Scientist: The surface this minibinder covers is a patch of helices and loops on a PRD domain-containing protein from Enterobacterales.

The target sequence is: MVEQRLIILRQGGVIDQDIYDNMLDVVHDLENIWLIPVHNPQGEMALTHMASAFMRSRRGEQISPLDKIVLVKIEQSELYDQIVTIHHSLIEKFAVTLHPNEEGYLLVNLYGLMLSIEKD

The starting binder, 66 residues long, is: MKKKELKKLEKALEKALKKAENYPELQEALEFNGEIAKKAGDVDYLKETIEFAEEYISEHPEKFLN

The predicted pose of the binder on its target:
């Protein structure tokens, strides 16, 4: 379960308490506002990555930006407007400002979540 | 070199995909995230993806009870 994964990350010192609290709000909103199931492997990967991305941003660490070719594919998707709307609503919960290089990966993760809905 | 490390991680991804053959939702997630990481040339993302898959299988060992 995603919440158990987040507890492990908090207890292990991988994420801070406020990031953990924000991630619980993210899980709630994805399930109850956006109706996106997250209790599956893609959800666990996506939410773990999101929590780590905010912790890297808090620590001033950065990763290489996502290849623009991948981003263009998502931008051309029918899902793009929804993805961007959801993404912005979620990151507003955090006091930490997400590093720009993380944004593409988080958009890709939301895209993957929404694709799994379509397969049902 | 970055290319040699990517080759090692691509082989590790293939092993993780085989381990995940009885976990279809995990295998799909691993394929999706692994392909993105490979195309981006992102070593760290590929490592995170593989490590998650191995942790997931470790936490759900029911597949070895056949």
């Amino acid at each position: 379960m995603v919440e158990q994964r987040l507890i492990i990350l908090r207890q292990g010192g991988v994420i801070d308490q406020d990031i953990y609290d924000n991630m619980l709000d993210v899980v709630h909103d994805l399930e109850n506002i956006w109706l996106i199931p997250v209790h599956n492997p893609q959800g666990e990967m996506a939410l773990t990555h999101m929590a780590s991305a905010f912790m890297r941003s808090r620590r001033g660490e950065q990763i290489s930006p996502l290849d623009k070719i991948v981003l263009v594919k998502i931008e051309q998707s029918e899902l793009y407007d929804q993805i961007v709307t959801i993404h912005h609503s979620l990151i507003e919960k955090f006091a930490v400002t997400l590093h720009p290089n993380e944004e593409g990966y988080l958009l890709v993760n939301l895209y993957g979540l929404m694709l799994s809905i379509e397969k049902d | 070199m970055k290319k040699k490390e990517l080759k090692k991680l691509e082989k590790a991804l293939e092993k993780a995909l085989k381990k995940a053959e009885n976990y279809p939702e995990l295998q799909e997630a691993l394929e999706f995230n692994g392909e993105i990481a490979k195309k981006a040339g992102d070593v760290d993302y590929l490592k995170e993806t593989i490590e998650f898959a191995e942790e997931y299988i470790s936490e759900h060992p029911e597949k070895f009870l056949n």

How do they meet?

Colleague: Through the binder's second and third helices and the loop between them. Every structure and outcome here is computed, with no experiment behind it. Each trial makes replacements in the parent, the best binder so far, and is judged against it.

Scientist: What does E55->Y do?

Colleague: It is computed to be neutral. This third-helix glutamate forms a salt bridge with target R5, whereas tyrosine only grazes target M1, Q4 and E44. The bridge appears dispensable, and the parent stays.

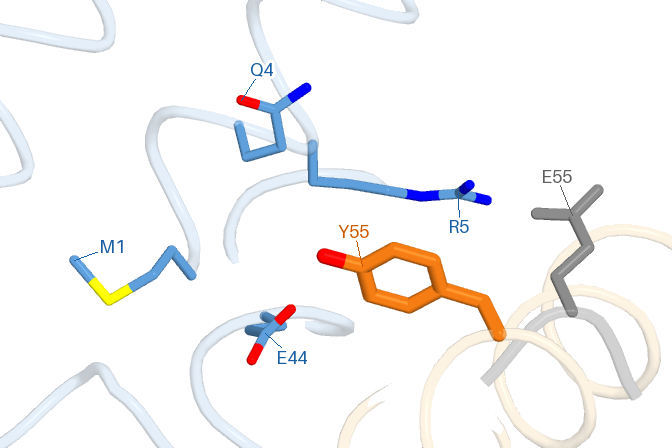
E55->Y near target M1, Q4, R5 and E44, with the old side chain gray, the new one orange and target residues blue. Dashes in these pictures mark polar contacts in a single prediction; the text follows the consensus of the predictions, so the two can differ.

Scientist: And I36->K/Y56->F?

Colleague: That pair is computed to be unfavorable and is dropped. In the parent, I36 on the second helix rests against target V70 and V108, and binder Y56 against target P41. The variant cannot be placed reliably. A charge between valines is plausibly costly, but either replacement could be responsible.

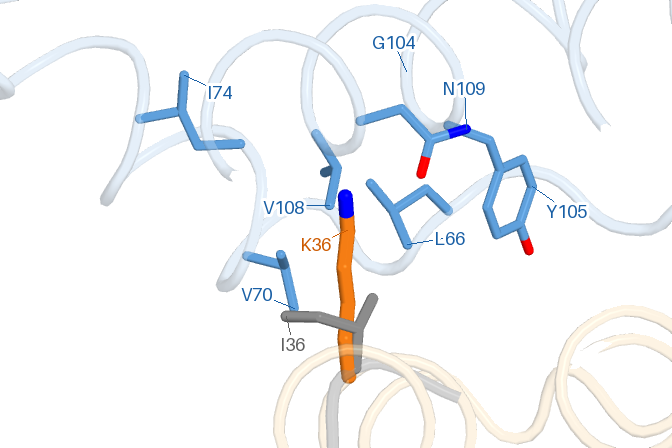
I36->K laid onto the parent's pose, near target V70, Y105 and V108.

Scientist: What about A29->K?

Colleague: The computed effect is unfavorable, so alanine stays. It sits on the second helix against target P41, Q42 and M45. There is no dependable pose with lysine, which may be too long for that space.

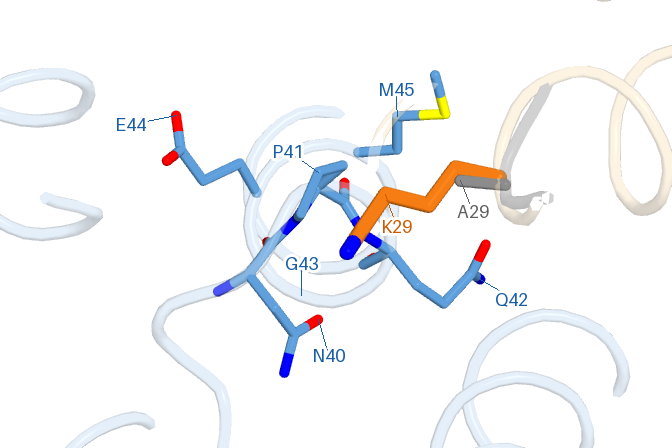
A29->K superimposed on the parent's pose, beside target P41, Q42 and M45.

Scientist: How does A29->W fare?

Colleague: It too is computed to be unfavorable, with an uncertain placement, and is discarded. Since both a charged chain and an aromatic ring do worse than alanine's methyl group, limited room is the likely explanation.

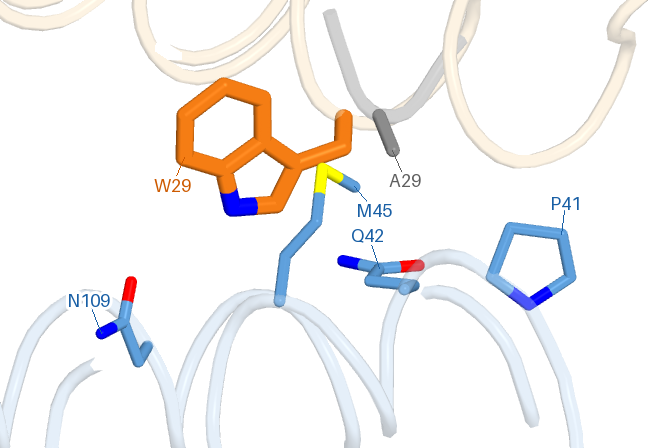
A29->W with target P41, Q42, M45 and N109.

Scientist: What happens with E59->S?

Colleague: The prediction is essentially unchanged, and the parent stands. Serine gives up this third-helix position's salt bridge to target R5 and finds no lasting contact instead. That bridge also seems to contribute little, as is common for charge pairs exposed to water.

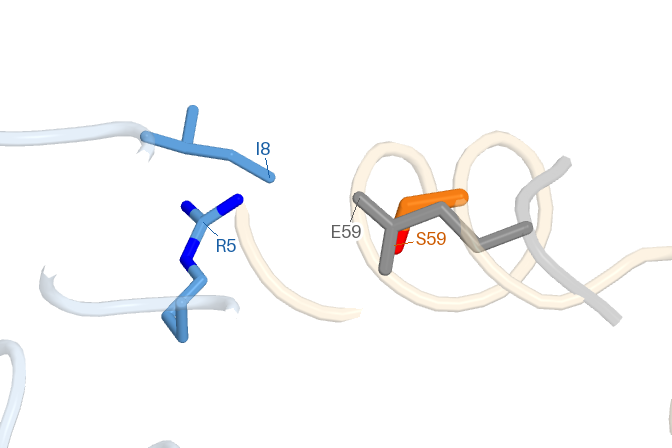
E59->S near target R5 and I8.

Scientist: And D42->N?

Colleague: This is computed to be strongly favorable and becomes the parent. Both side chains lie against target Y105 from the binder's loop and hydrogen-bond to it, so that contact doesn't explain the gain. Elsewhere, binder K39 now meets target D67, binder D44 meets target I63, and binder E48 hydrogen-bonds to target H49. Removing a negative charge may let the loop settle more easily against the target.

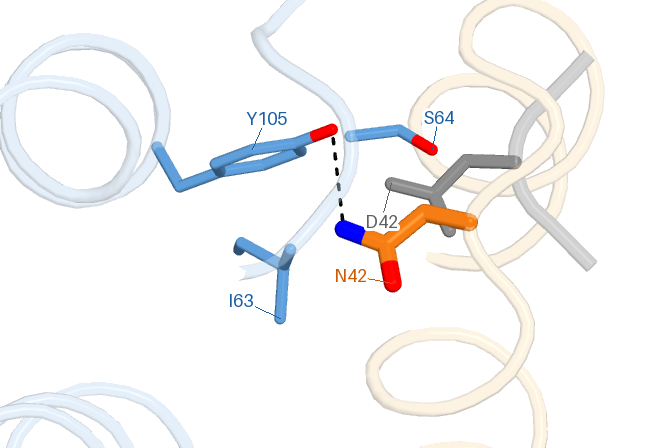
D42->N beside target I63, S64 and Y105.

Scientist: What comes of A40->F/F52->I?

Colleague: A strongly unfavorable computed result, so neither is kept. At the end of the second helix, residue 40 trades target Y105 for target L66, D67 and V70. On the third helix, residue 52 keeps target E44 and M45 but exchanges target R5 for T48. Despite some gains elsewhere, binder I36 loses target V70 and Y105, and binder K39 loses target D67. The new ring may displace its neighbors, though the trial doesn't separate the replacements.

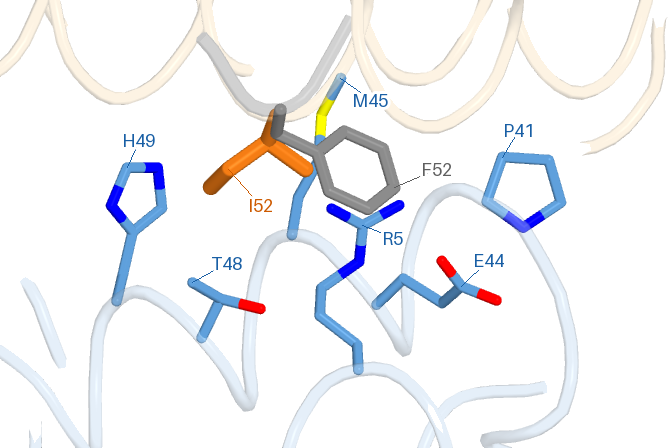
F52->I among target R5, E44, M45 and T48.

Scientist: How about Y45->V/F52->Y?

Colleague: Together they are computed to be unfavorable, leaving the parent in place. Binder Y45, on the third helix, lies against target H49 and Y105 and hydrogen-bonds to target N109; valine retains only the histidine contact. Binder Y52 keeps phenylalanine's contacts, adding target P41 and a hydrogen bond to target E44. Perhaps the shorter reach at 45 outweighs those additions.

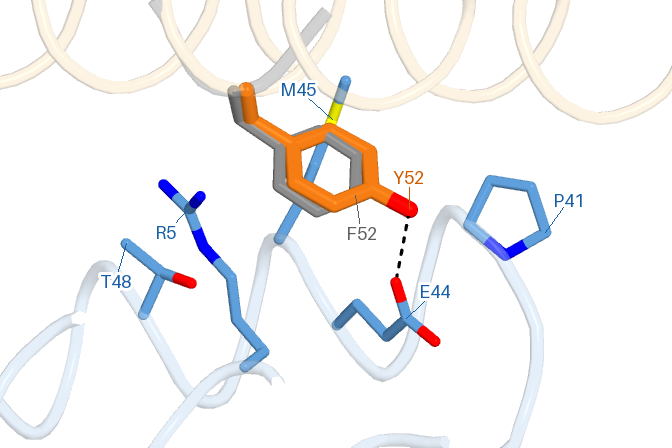
F52->Y with target R5, P41, E44 and M45.

Scientist: What does A40->S/T49->S give?

Colleague: It is computed to be favorable, and both replacements carry forward. Binder S40 keeps target Y105, reaches target L66 and D67, and hydrogen-bonds to the latter's backbone. On the third helix, binder S49 keeps threonine's hydrogen bond to target H49 but loses target M45. The backbone of binder G41 also gains a hydrogen bond to target S64. A small polar residue at 40 seems suited to this target loop, but the credit belongs to the pair.

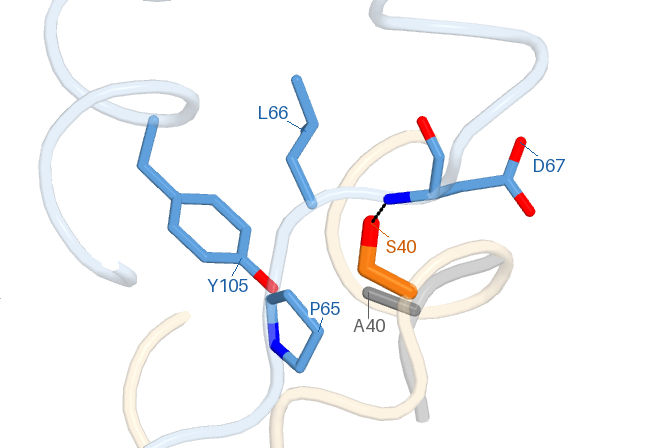
A40->S beside target P65, L66, D67 and Y105.

Scientist: And D44->E/S58->K?

Colleague: They make no appreciable computed difference and aren't retained. Both are on the third helix. Binder D44 touches target R56 but sits near the like charge of target E61, while the longer glutamate only brushes target R56 and I63. Lost contact and eased repulsion might cancel. Neither residue at binder position 58 engages the target steadily.

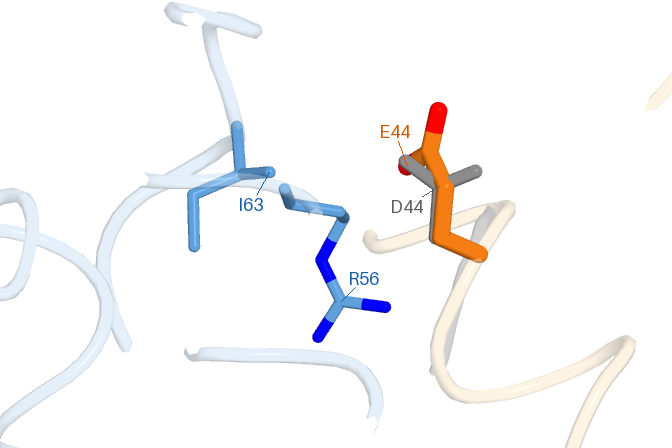
D44->E near target R56 and I63.

Scientist: What about K19->E/E55->Q?

Colleague: The computed outcome is neutral, so the parent holds. Position 19, on the first helix, has no stable target contact with either charge. Binder Q55 replaces the salt bridge with glancing contacts to target R5 and I8, again suggesting that the bridge is optional.

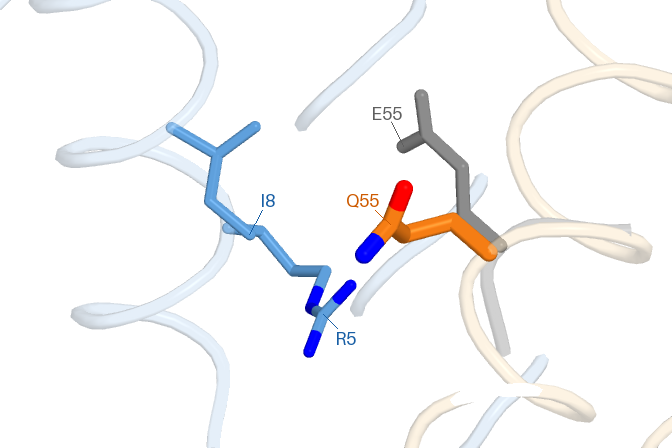
E55->Q alongside target R5 and I8.

Scientist: How does F52->T/F64->A turn out?

Colleague: The pair is computed to be favorable and gives the new parent. Binder T52 leaves target P41 but stays against target R5, E44 and M45, and hydrogen-bonds to the arginine. Binder N33 gains a hydrogen bond to target H49, and binder Y56 reaches target E44, while binder E59 loses its salt bridge. A smaller, polar residue may let the helices seat better. Binder loop position 64 has no steady contact before or after, but an indirect contribution remains possible.

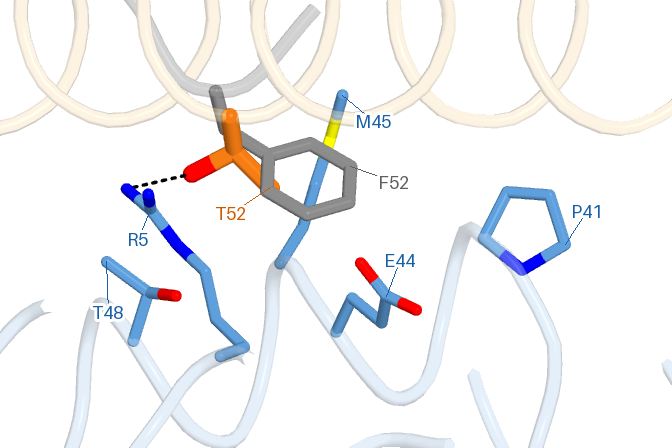
F52->T among target R5, P41, E44 and M45.

Scientist: And A29->N/Y45->N?

Colleague: That combination is computed to be strongly unfavorable and is set aside. The parent's A29 fits against target P41 and Q42, and its Y45 spans target H49, Y105 and N109. No trustworthy pose emerges for the variant. Asparagine could be too large at 29 and too short at 45, consistent with earlier trials.

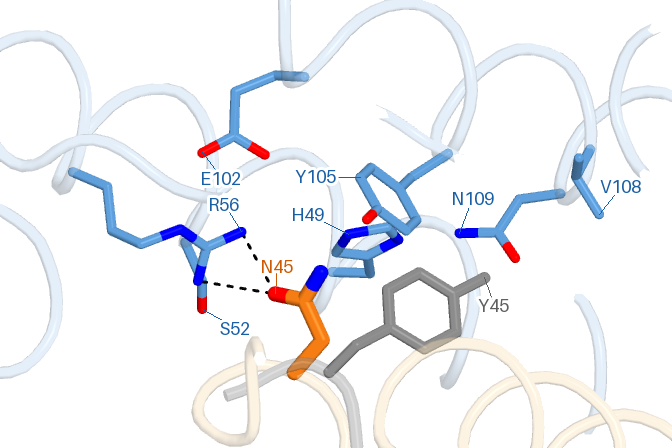
Y45->N with target H49, Y105 and N109.

Scientist: What is the effect of E55->F?

Colleague: It is computed to be neutral, so glutamate remains. In this parent it touches target I8. Phenylalanine covers target Q4, R5 and I8, while binder Y56 loses target E44. Extra contact here apparently brings no net benefit.

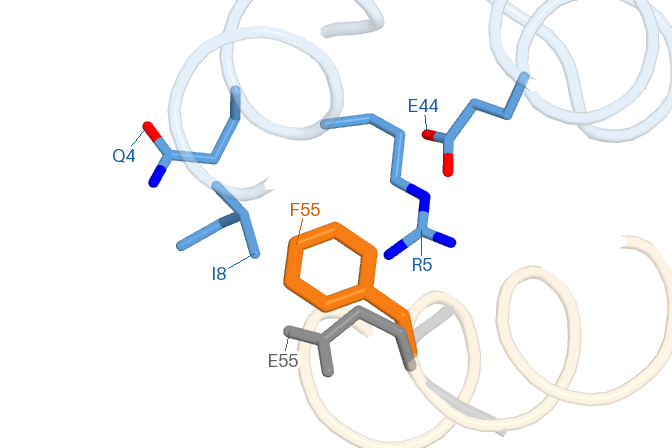
E55->F near target Q4, R5, I8 and E44.

Scientist: What follows from F32->A/N42->W?

Colleague: The computed change is strongly unfavorable, and the parent is kept. Its F32, on the second helix, lies over target V108, Y111 and G112. Its N42 touches target I63 and Y105, hydrogen-bonding to the tyrosine. The variant's placement is unresolved. Alanine may leave a hydrophobic patch uncovered, tryptophan may crowd the loop, or both.

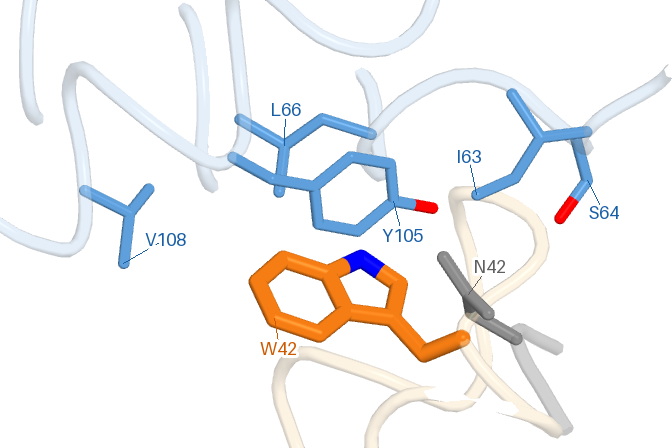
N42->W laid onto the parent's pose, near target I63, S64, L66 and Y105.

Scientist: And N42->V/Y56->H?

Colleague: These are computed to be unfavorable together and aren't adopted. Binder V42 touches target I63, S64 and Y105, but its side chain cannot hydrogen-bond. On the third helix, binder H56 gains a hydrogen bond to target E44 and loses target P41. Binder S40 also loses its backbone hydrogen bond to target S64 and its packing against target D67. A disturbed polar network around the loop could explain the result, as could the lost proline contact.

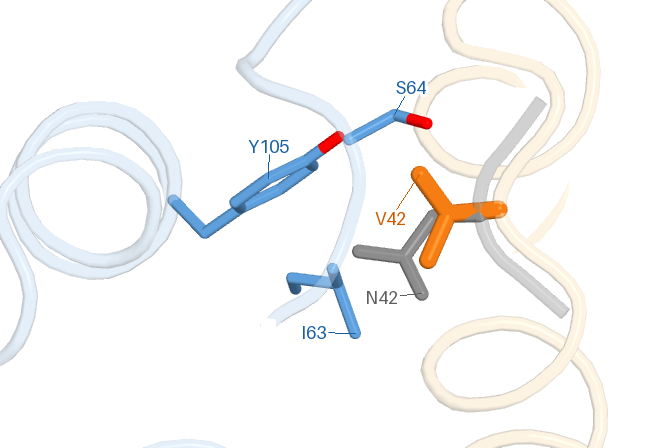
N42->V beside target I63, S64 and Y105.

Scientist: Which design is best overall?

Colleague: The one carrying A40->S/D42->N/T49->S/F52->T/F64->A, whose interface is confidently predicted and computed to be far more favorable than the starting one.

Its sequence is: MKKKELKKLEKALEKALKKAENYPELQEALEFNGEIAKKSGNVDYLKESIETAEEYISEHPEKALN

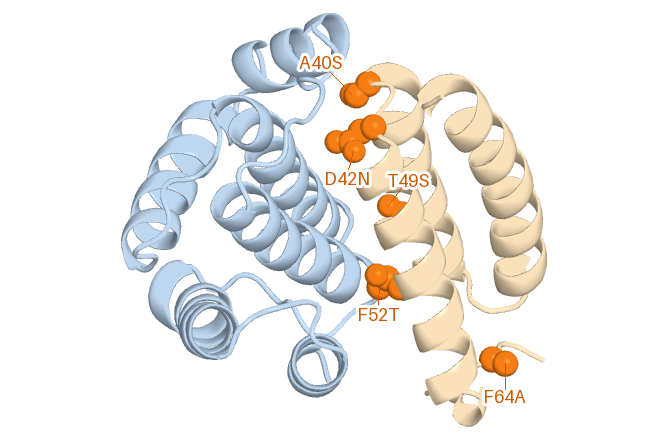
The final complex, with the target pale blue, the binder pale orange and side chains that differ from the start as orange spheres.

Scientist: So what does this target want from a binder?

Colleague: The predictions favor compact, uncharged polar residues facing target Y105 and the nearby target loop. Asparagine at binder position 42 is the clearest case, being the only gain from a single replacement. Serine at 40, serine at 49 and threonine at 52 each offer a hydrogen bond, though their support comes from paired replacements.

The favored models also keep a tiny binder A29 against target P41, an aromatic binder F32 and aliphatic I36 around target V108, and binder Y45 reaching target H49, Y105 and N109. Binder Y56 covers target P41 and E44. Of these, only position 29 is tested alone.

The predictions argue against bulk at 29 and, less directly, against large rings at 40 or 42, a charge at 36, losing the hydrogen bond at 42, or shrinking 32 or 45. Binder positions 55 and 59 tolerate the replacements tried, and their salt bridges to target R5 appear unnecessary.